Engineer: The target is a cytoplasmic protein from Salmonella enterica, or possibly one domain of it: MKIEYQEGGAESRLVITSGFLWWRKHIRLVDEILLRVPELRAVSEGFFIVTTTVSGFAADVLQAEMIVEGLGYKVMNAEMIHNSCMEADK

The starting binder is a nanobody: EVQLLESGGGLVQPGGSLRLSCAASGRTSGILGMGWFRQAPGKGREFVATISWEEGYTYYGDSVKGRFTISRDNSKNTAYLQMNSLRAEDTAVYYCAALVLYRDSGNIYRLYTYWGQGTQVTVSS

Where do they meet?

Analyst: At a helical stretch of the target from Ile27 to Arg36, a loop containing Pro38, and a strand from Arg41 to Glu45. The nanobody uses CDR2, CDR3 and some framework residues. Numbering is sequential along each chain, with no antibody scheme. All structures and binding effects here come from calculation, not measurement.

Engineer: Each round makes substitutions in the binder's running best. What about tyrosine 57 to phenylalanine, arginine 110 to aspartate and tyrosine 112 to aspartate?

Analyst: Predicted binding is much weaker, with no reliable pose. In CDR2, Tyr57 hydrogen-bonds to the target's Arg28, which phenylalanine's side chain cannot do. In CDR3, Arg110 forms a salt bridge with target Asp31, and Tyr112 covers target Leu34, Leu35 and Pro38. The aspartates would plausibly repel Asp31 and bring charge onto a hydrophobic patch.

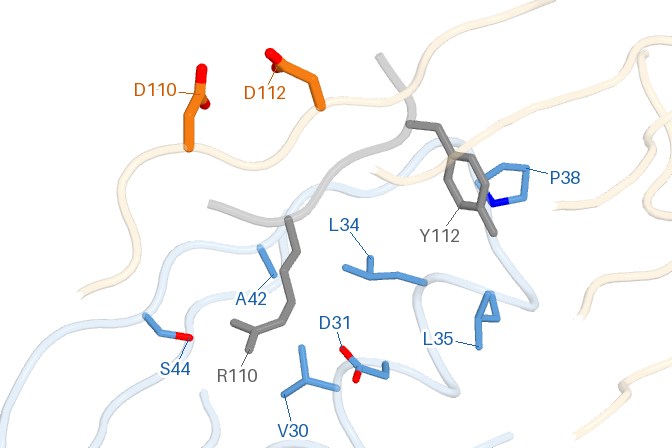
Arginine 110 and tyrosine 112 to aspartate, overlaid on the earlier pose near target Asp31, Leu34 and Pro38, with old side chains gray, new ones orange and target residues blue. The close-ups each come from a single predicted structure, whose polar contacts are dashed; the text counts only contacts that most of the models share.

Engineer: Leucine 99 to glutamate, with isoleucine 108 to phenylalanine?

Analyst: The calculation strongly disfavors the pair and cannot place the binder confidently. Leu99 in CDR3 rests against the target's Leu34 and Leu35, where burying a carboxylate is probably costly. Ile108 bonds to target Ser44 through its backbone, as phenylalanine could too.

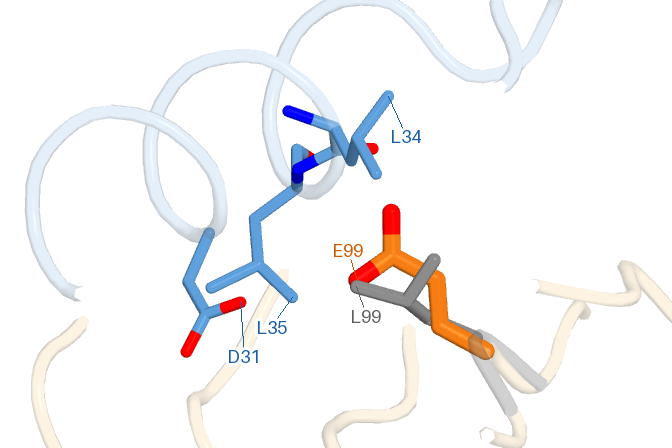
Leucine 99 to glutamate, overlaid on the earlier pose beside target Asp31, Leu34 and Leu35.

Engineer: How about threonine 50 to tryptophan and leucine 111 to phenylalanine?

Analyst: They are expected to hurt badly, leaving the pose uncertain. Thr50 in CDR2 touches the target's Leu35 and hydrogen-bonds to its backbone, while Leu111 in CDR3 lies against target Arg41. Both replacements are bulkier, so crowding is a possible cause.

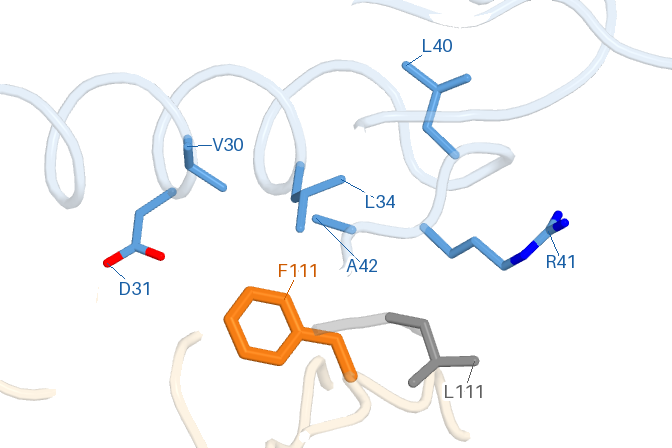
Leucine 111 to phenylalanine, overlaid on the earlier pose near target Leu40, Arg41 and Ala42.

Engineer: Leucine 99 to aspartate and tyrosine 112 to threonine?

Analyst: Predicted binding falls sharply, and no dependable pose emerges. Both original residues cover the target's Leu34 and Leu35, and Tyr112 also hydrogen-bonds to their backbone. Shorter, more polar side chains would likely leave those leucines poorly covered.

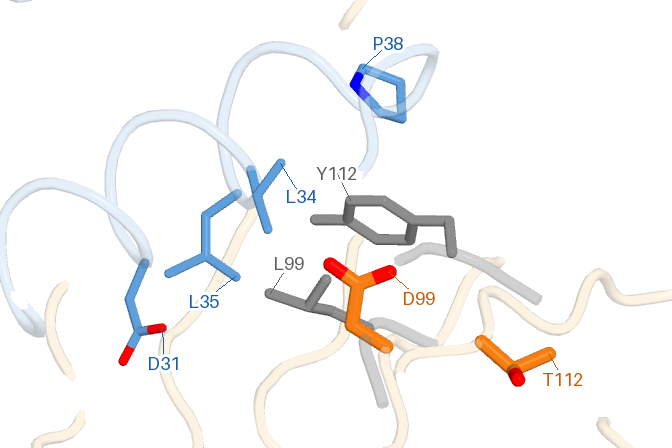
Leucine 99 to aspartate and tyrosine 112 to threonine, overlaid on the earlier pose by target Leu34, Leu35 and Pro38.

Engineer: What if tyrosine 112 to threonine comes with tyrosine 109 to arginine?

Analyst: That is also heavily disfavored, without a trustworthy pose. Leu99 is intact, but the binder loses both the ring at 112 and the Tyr109 ring that lies on target Val43. Either loss could be responsible.

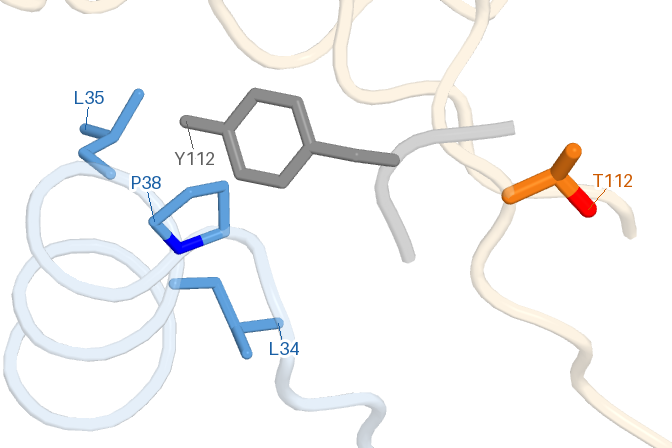
Tyrosine 112 to threonine, overlaid on the earlier pose near target Leu34, Leu35 and Pro38.

Engineer: Tyrosine 57 to arginine and isoleucine 108 to tyrosine?

Analyst: Predicted binding is stronger, and this becomes the running best. Tyr108 keeps the backbone hydrogen bond to target Ser44. Arg57 still touches target Arg28, but trades a hydrogen bond for an approach between like charges. These contacts do not explain the gain.

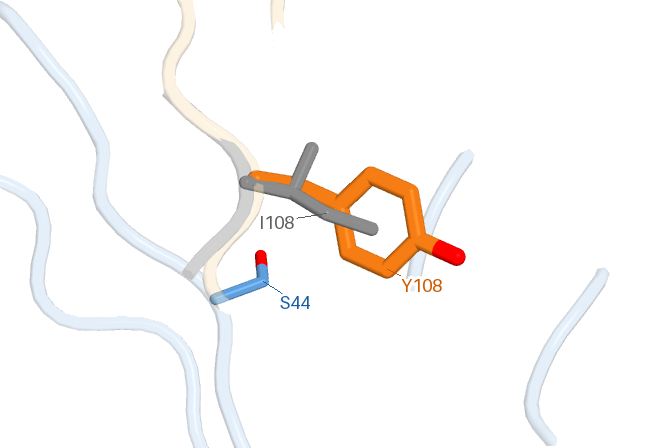
Isoleucine 108 to tyrosine beside target Ser44.

Engineer: From there, tyrosine 108 to histidine and arginine 110 to methionine?

Analyst: The calculation weighs heavily against them, and the pose is unresolved. Methionine could preserve Arg110's packing against target Leu34, but cannot pair with Asp31. That is a plausible cost, though the change at 108, beside target Ser44, may contribute.

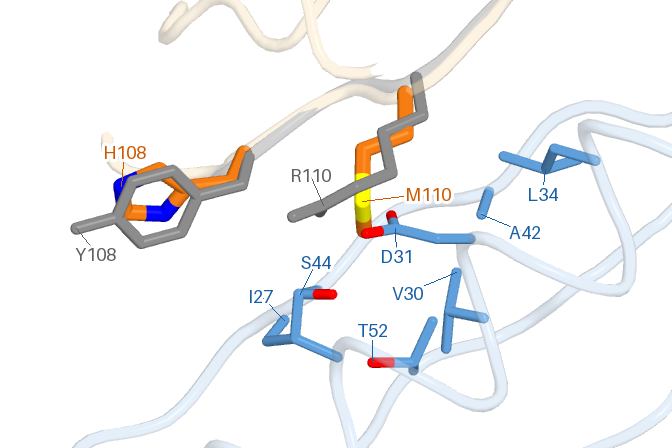
Arginine 110 to methionine and tyrosine 108 to histidine, near target Asp31, Leu34, Ala42 and Ser44.

Engineer: Serine 52 to tryptophan, plus tyrosine 108 to phenylalanine?

Analyst: Much weaker binding is predicted, with no settled pose. Ser52 in CDR2 only grazes the target's Leu35, and there may be no room for tryptophan. Position 108 loses just a hydroxyl, but its effect cannot be separated out.

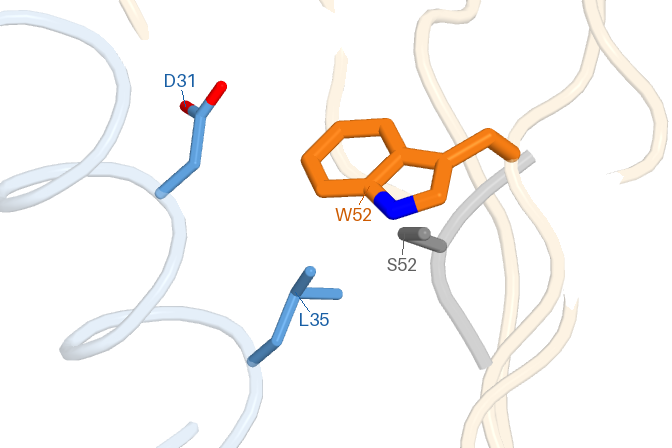
Serine 52 to tryptophan near target Asp31 and Leu35.

Engineer: Tyrosine 59 to serine, arginine 110 to phenylalanine and tyrosine 112 to threonine?

Analyst: Together they are expected to hurt severely, and no convincing pose remains. Tyr59 in CDR2 lies across the target's Glu32, Leu35 and Arg36, a span serine is unlikely to cover. The other substitutions remove the charge facing target Asp31 and the ring over Pro38.

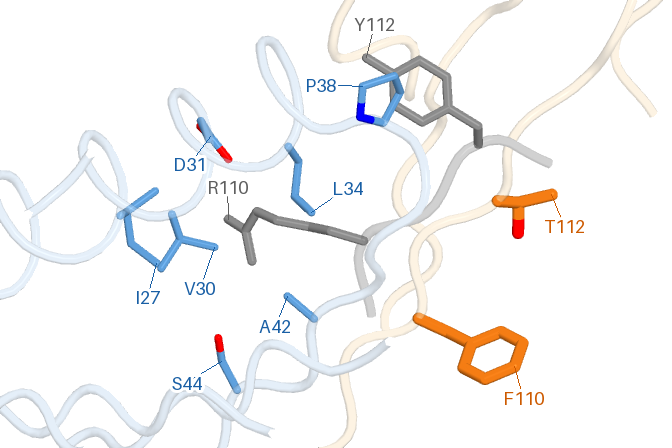
Arginine 110 to phenylalanine and tyrosine 112 to threonine, overlaid on the earlier pose near target Asp31, Leu34 and Pro38.

Engineer: Asparagine 107 to lysine and arginine 110 to glutamine?

Analyst: The calculation favors this pair, making it the running best. Lys107 in CDR3 keeps the contact with target Val43 and also reaches Glu45, whose charge may suit it. Gln110 hydrogen-bonds to target Asp31 in place of the salt bridge, retaining the Leu34 packing and the backbone bond to Ala42. So a positive charge at 110 is not essential in the model.

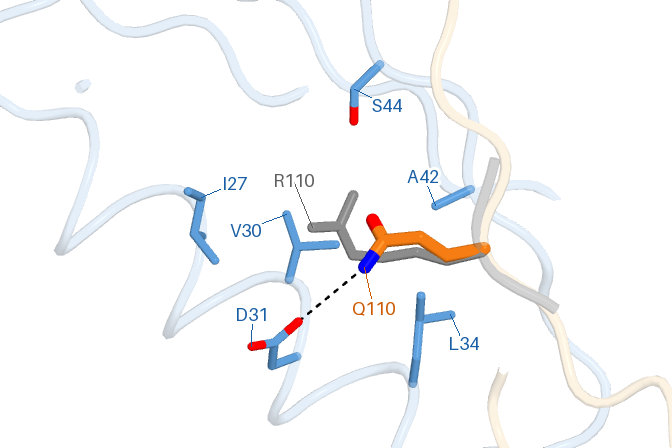
Arginine 110 to glutamine among target Asp31, Leu34 and Ala42.

Engineer: Tyrosine 59 to phenylalanine and tyrosine 112 to arginine?

Analyst: Predicted binding is far weaker, and the binder has no secure placement. Phe59 retains a ring that could lie along the target helix. Arg112 puts a flexible, charged group where tyrosine fits against target Leu34 and Pro38, so it seems the likelier cause.

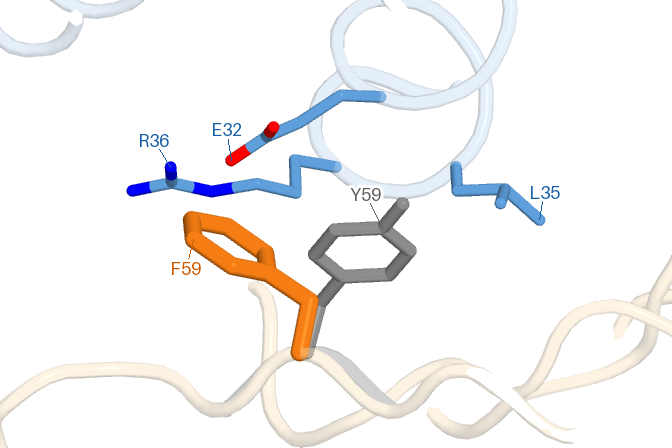
Tyrosine 59 to phenylalanine, overlaid on the earlier pose beside target Glu32, Leu35 and Arg36.

Engineer: Threonine 50 to serine and arginine 57 to asparagine?

Analyst: Predicted binding is essentially unchanged, so the running best stays. Ser50 keeps the packing and hydrogen bond at target Leu35, suggesting a small hydroxyl side chain suffices. Asn57 gives up the contact with target Arg28, along with the possible repulsion. The binder's Tyr112 gains packing on Leu35 but loses its bond to Leu34's backbone.

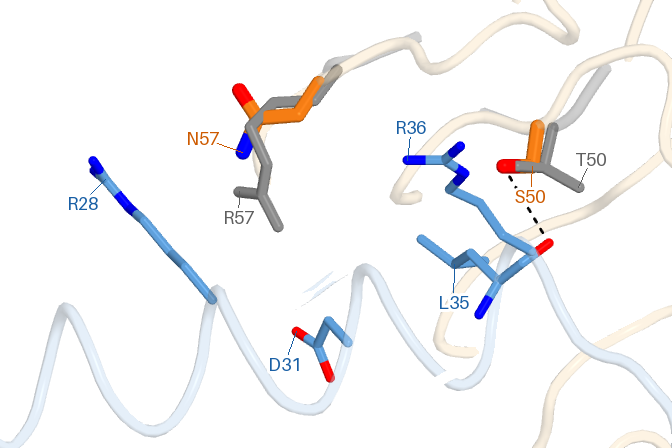
Threonine 50 to serine and arginine 57 to asparagine, near target Arg28 and Leu35.

Engineer: Serine 52 to alanine, tyrosine 108 to leucine and tyrosine 109 to lysine?

Analyst: These are strongly disfavored. Yet Ala52 still brushes target Leu35, Leu108 keeps the backbone bond to Ser44, and Lys109 still touches Val43. The contacts offer no clear explanation, although losing both rings could affect the loop's shape.

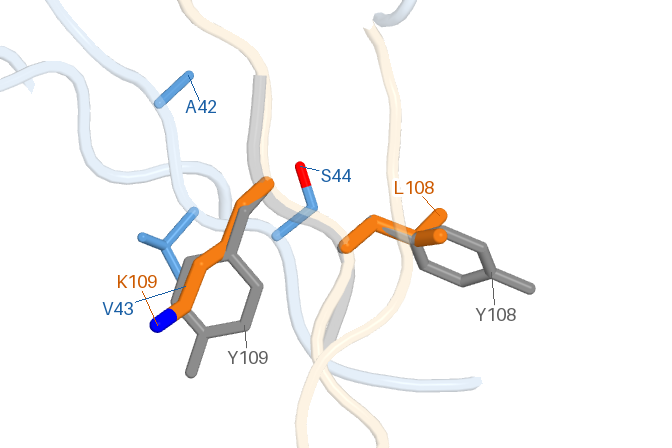
Tyrosine 108 to leucine and tyrosine 109 to lysine along target Ala42, Val43 and Ser44.

Engineer: Glycine 33 to isoleucine, glutamate 55 to glutamine and glutamine 110 to arginine?

Analyst: They are expected to help, and the variant becomes the running best. In CDR1, Gly33 hardly reaches target Leu35, whereas Ile33 packs against both Leu34 and Leu35. Arg110 restores the salt bridge to target Asp31 and also contacts Ile27. Gln55 in CDR2 gives up a salt bridge to target Arg28.

Nearby, the binder's Arg57 moves from Arg28 toward Leu35, Phe47 and Thr50 pick up Pro38, Thr50 stops packing on Leu35, and Tyr59 leaves Glu32. Better hydrophobic coverage and the restored charge pair may outweigh the losses, but no substitution is isolated.

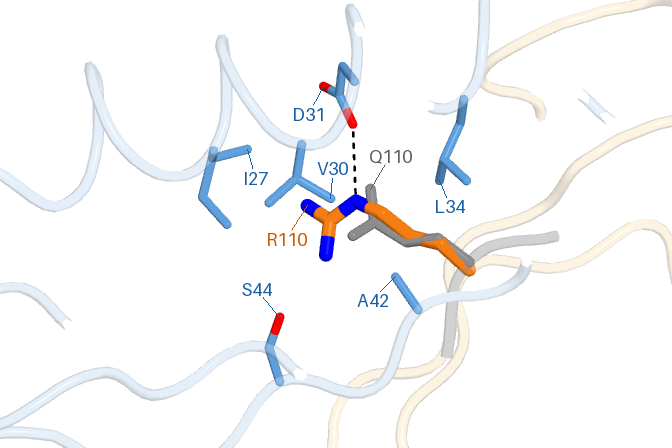
Glutamine 110 to arginine among target Ile27, Asp31, Leu34 and Ala42.

Engineer: Arginine 57 to phenylalanine and arginine 110 to histidine?

Analyst: Predicted binding drops steeply, with no credible pose. Arg57 now forms a salt bridge with target Glu32, despite lying near Arg36, and Arg110 pairs with Asp31. Phenylalanine and the shorter, mostly neutral histidine probably leave both acids without good partners.

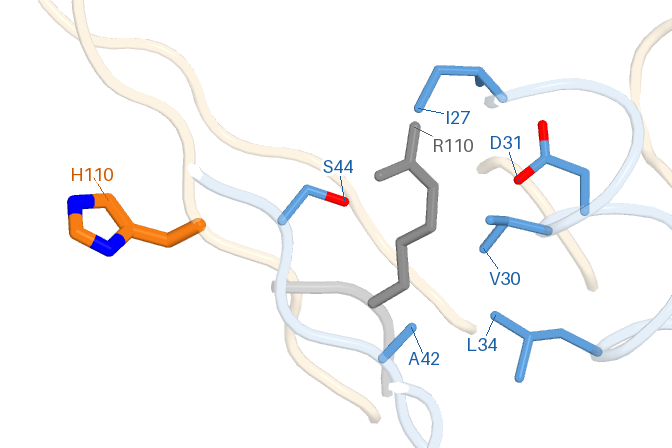
Arginine 110 to histidine, overlaid on the earlier pose near target Ile27, Asp31 and Leu34.

Engineer: Glutamine 55 to glutamate, tyrosine 108 to isoleucine and arginine 110 to proline?

Analyst: The calculation strongly disfavors them and puts the binder elsewhere. Glu55 meets the target's Phe57, Ile108 skims its Glu7 and Glu79, and Pro110 grazes its Asn77. Positions 55 and 108 merely revert to their starting residues, which casts suspicion on proline. It lacks both a backbone NH for strand pairing and a side chain to bond with target Asp31.

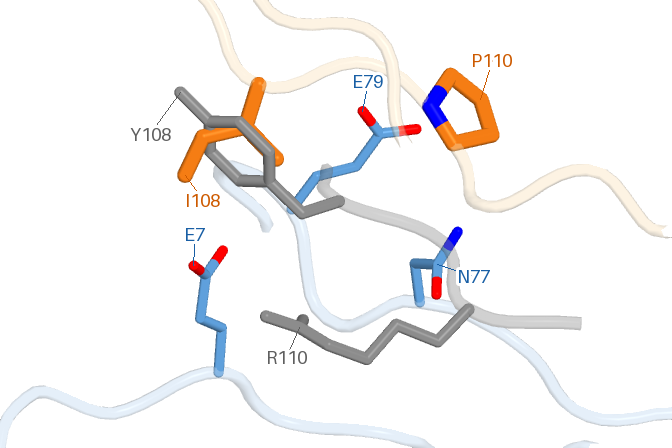
Arginine 110 to proline and tyrosine 108 to isoleucine near target Glu7, Asn77 and Glu79, with the old binder overlaid on the new pose.

Engineer: Glycine 106 to glutamine and tyrosine 108 to serine?

Analyst: Predicted binding is weaker, in a different pose. In CDR3, Gly106 lightly touches target Ser44 and Glu45, and Tyr108 bonds to Ser44's backbone. Neither replacement keeps a steady contact. Glycine may permit a turn that lines the loop up with the target strand.

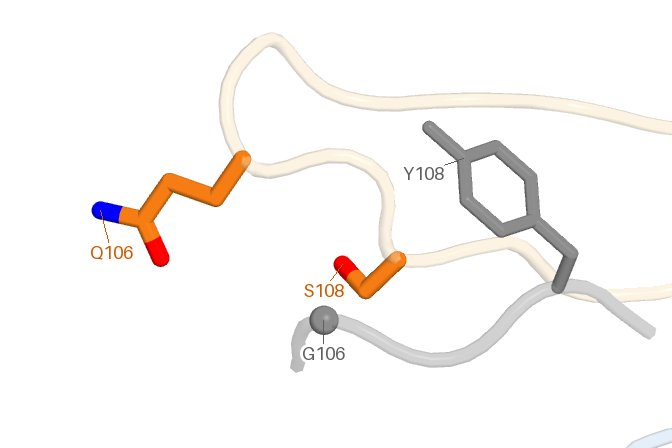
Tyrosine 108 to serine and glycine 106 to glutamine, with the old binder overlaid on the new pose and no target residue close enough to draw.

Engineer: Tyrosine 59 to glycine, tyrosine 108 to phenylalanine and tyrosine 109 to histidine?

Analyst: They are expected to hurt greatly, and the pose shifts. Phe108 and His109 keep their contacts with target Ser44 and Val43. Gly59, however, scarcely touches Leu35, where tyrosine covers both it and Arg36, and the binder's Arg57 loses Leu35 too. Uncovering the target helix is a likely cause.

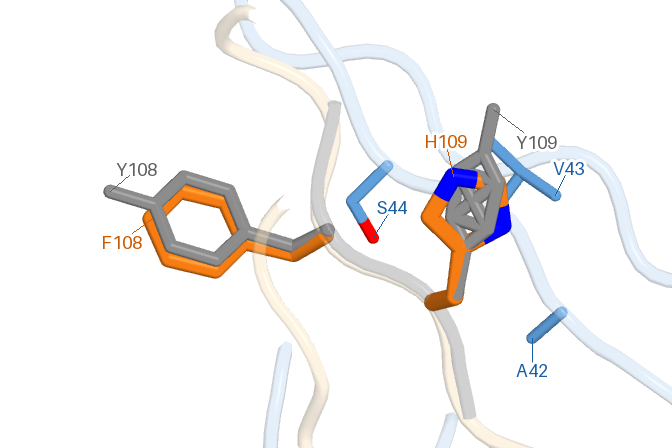
Tyrosine 108 to phenylalanine and tyrosine 109 to histidine beside target Ala42, Val43 and Ser44.

Engineer: Which design is best overall?

Analyst: The one with Ile33, Gln55, Arg57, Lys107 and Tyr108, and position 110 back at arginine. Its predicted binding is much stronger than the starting design's, with a confidently modelled interface.

Its sequence is: EVQLLESGGGLVQPGGSLRLSCAASGRTSGILIMGWFRQAPGKGREFVATISWEQGRTYYGDSVKGRFTISRDNSKNTAYLQMNSLRAEDTAVYYCAALVLYRDSGKYYRLYTYWGQGTQVTVSS

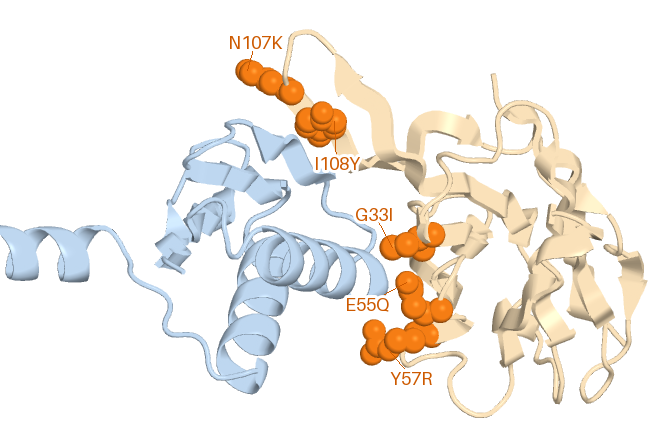
The whole final complex, with the target pale blue, the binder pale orange and side chains that differ from the start as orange spheres.

Engineer: What does this target want from a binder?

Analyst: The predictions favor hydrophobic cover for its Leu34, Leu35 and Pro38. The binder supplies this with aliphatic Ile33 and Leu99, and aromatic Phe37, Phe47, Tyr59 and Tyr112. Position 50 suits threonine or serine, bonding to Leu35's backbone.

The target's Asp31 favors a long hydrogen-bond donor at binder position 110, either arginine or glutamine. Arg57 and Lys107 sit by the target's Glu32 and Glu45, though asparagine at 57 is tolerated in an earlier design. Along the target strand, the favored designs pair the backbone of 108 and 110 with Ser44 and Ala42, and keep Tyr109 on Val43.

Substitutions always come in groups, so individual blame is an inference. Still, the predictions argue against acids at 99, tryptophan at 50 or 52, tiny residues at 59, losing the tyrosine at 108, 109 or 112, and acidic, hydrophobic or ring-containing residues at 110.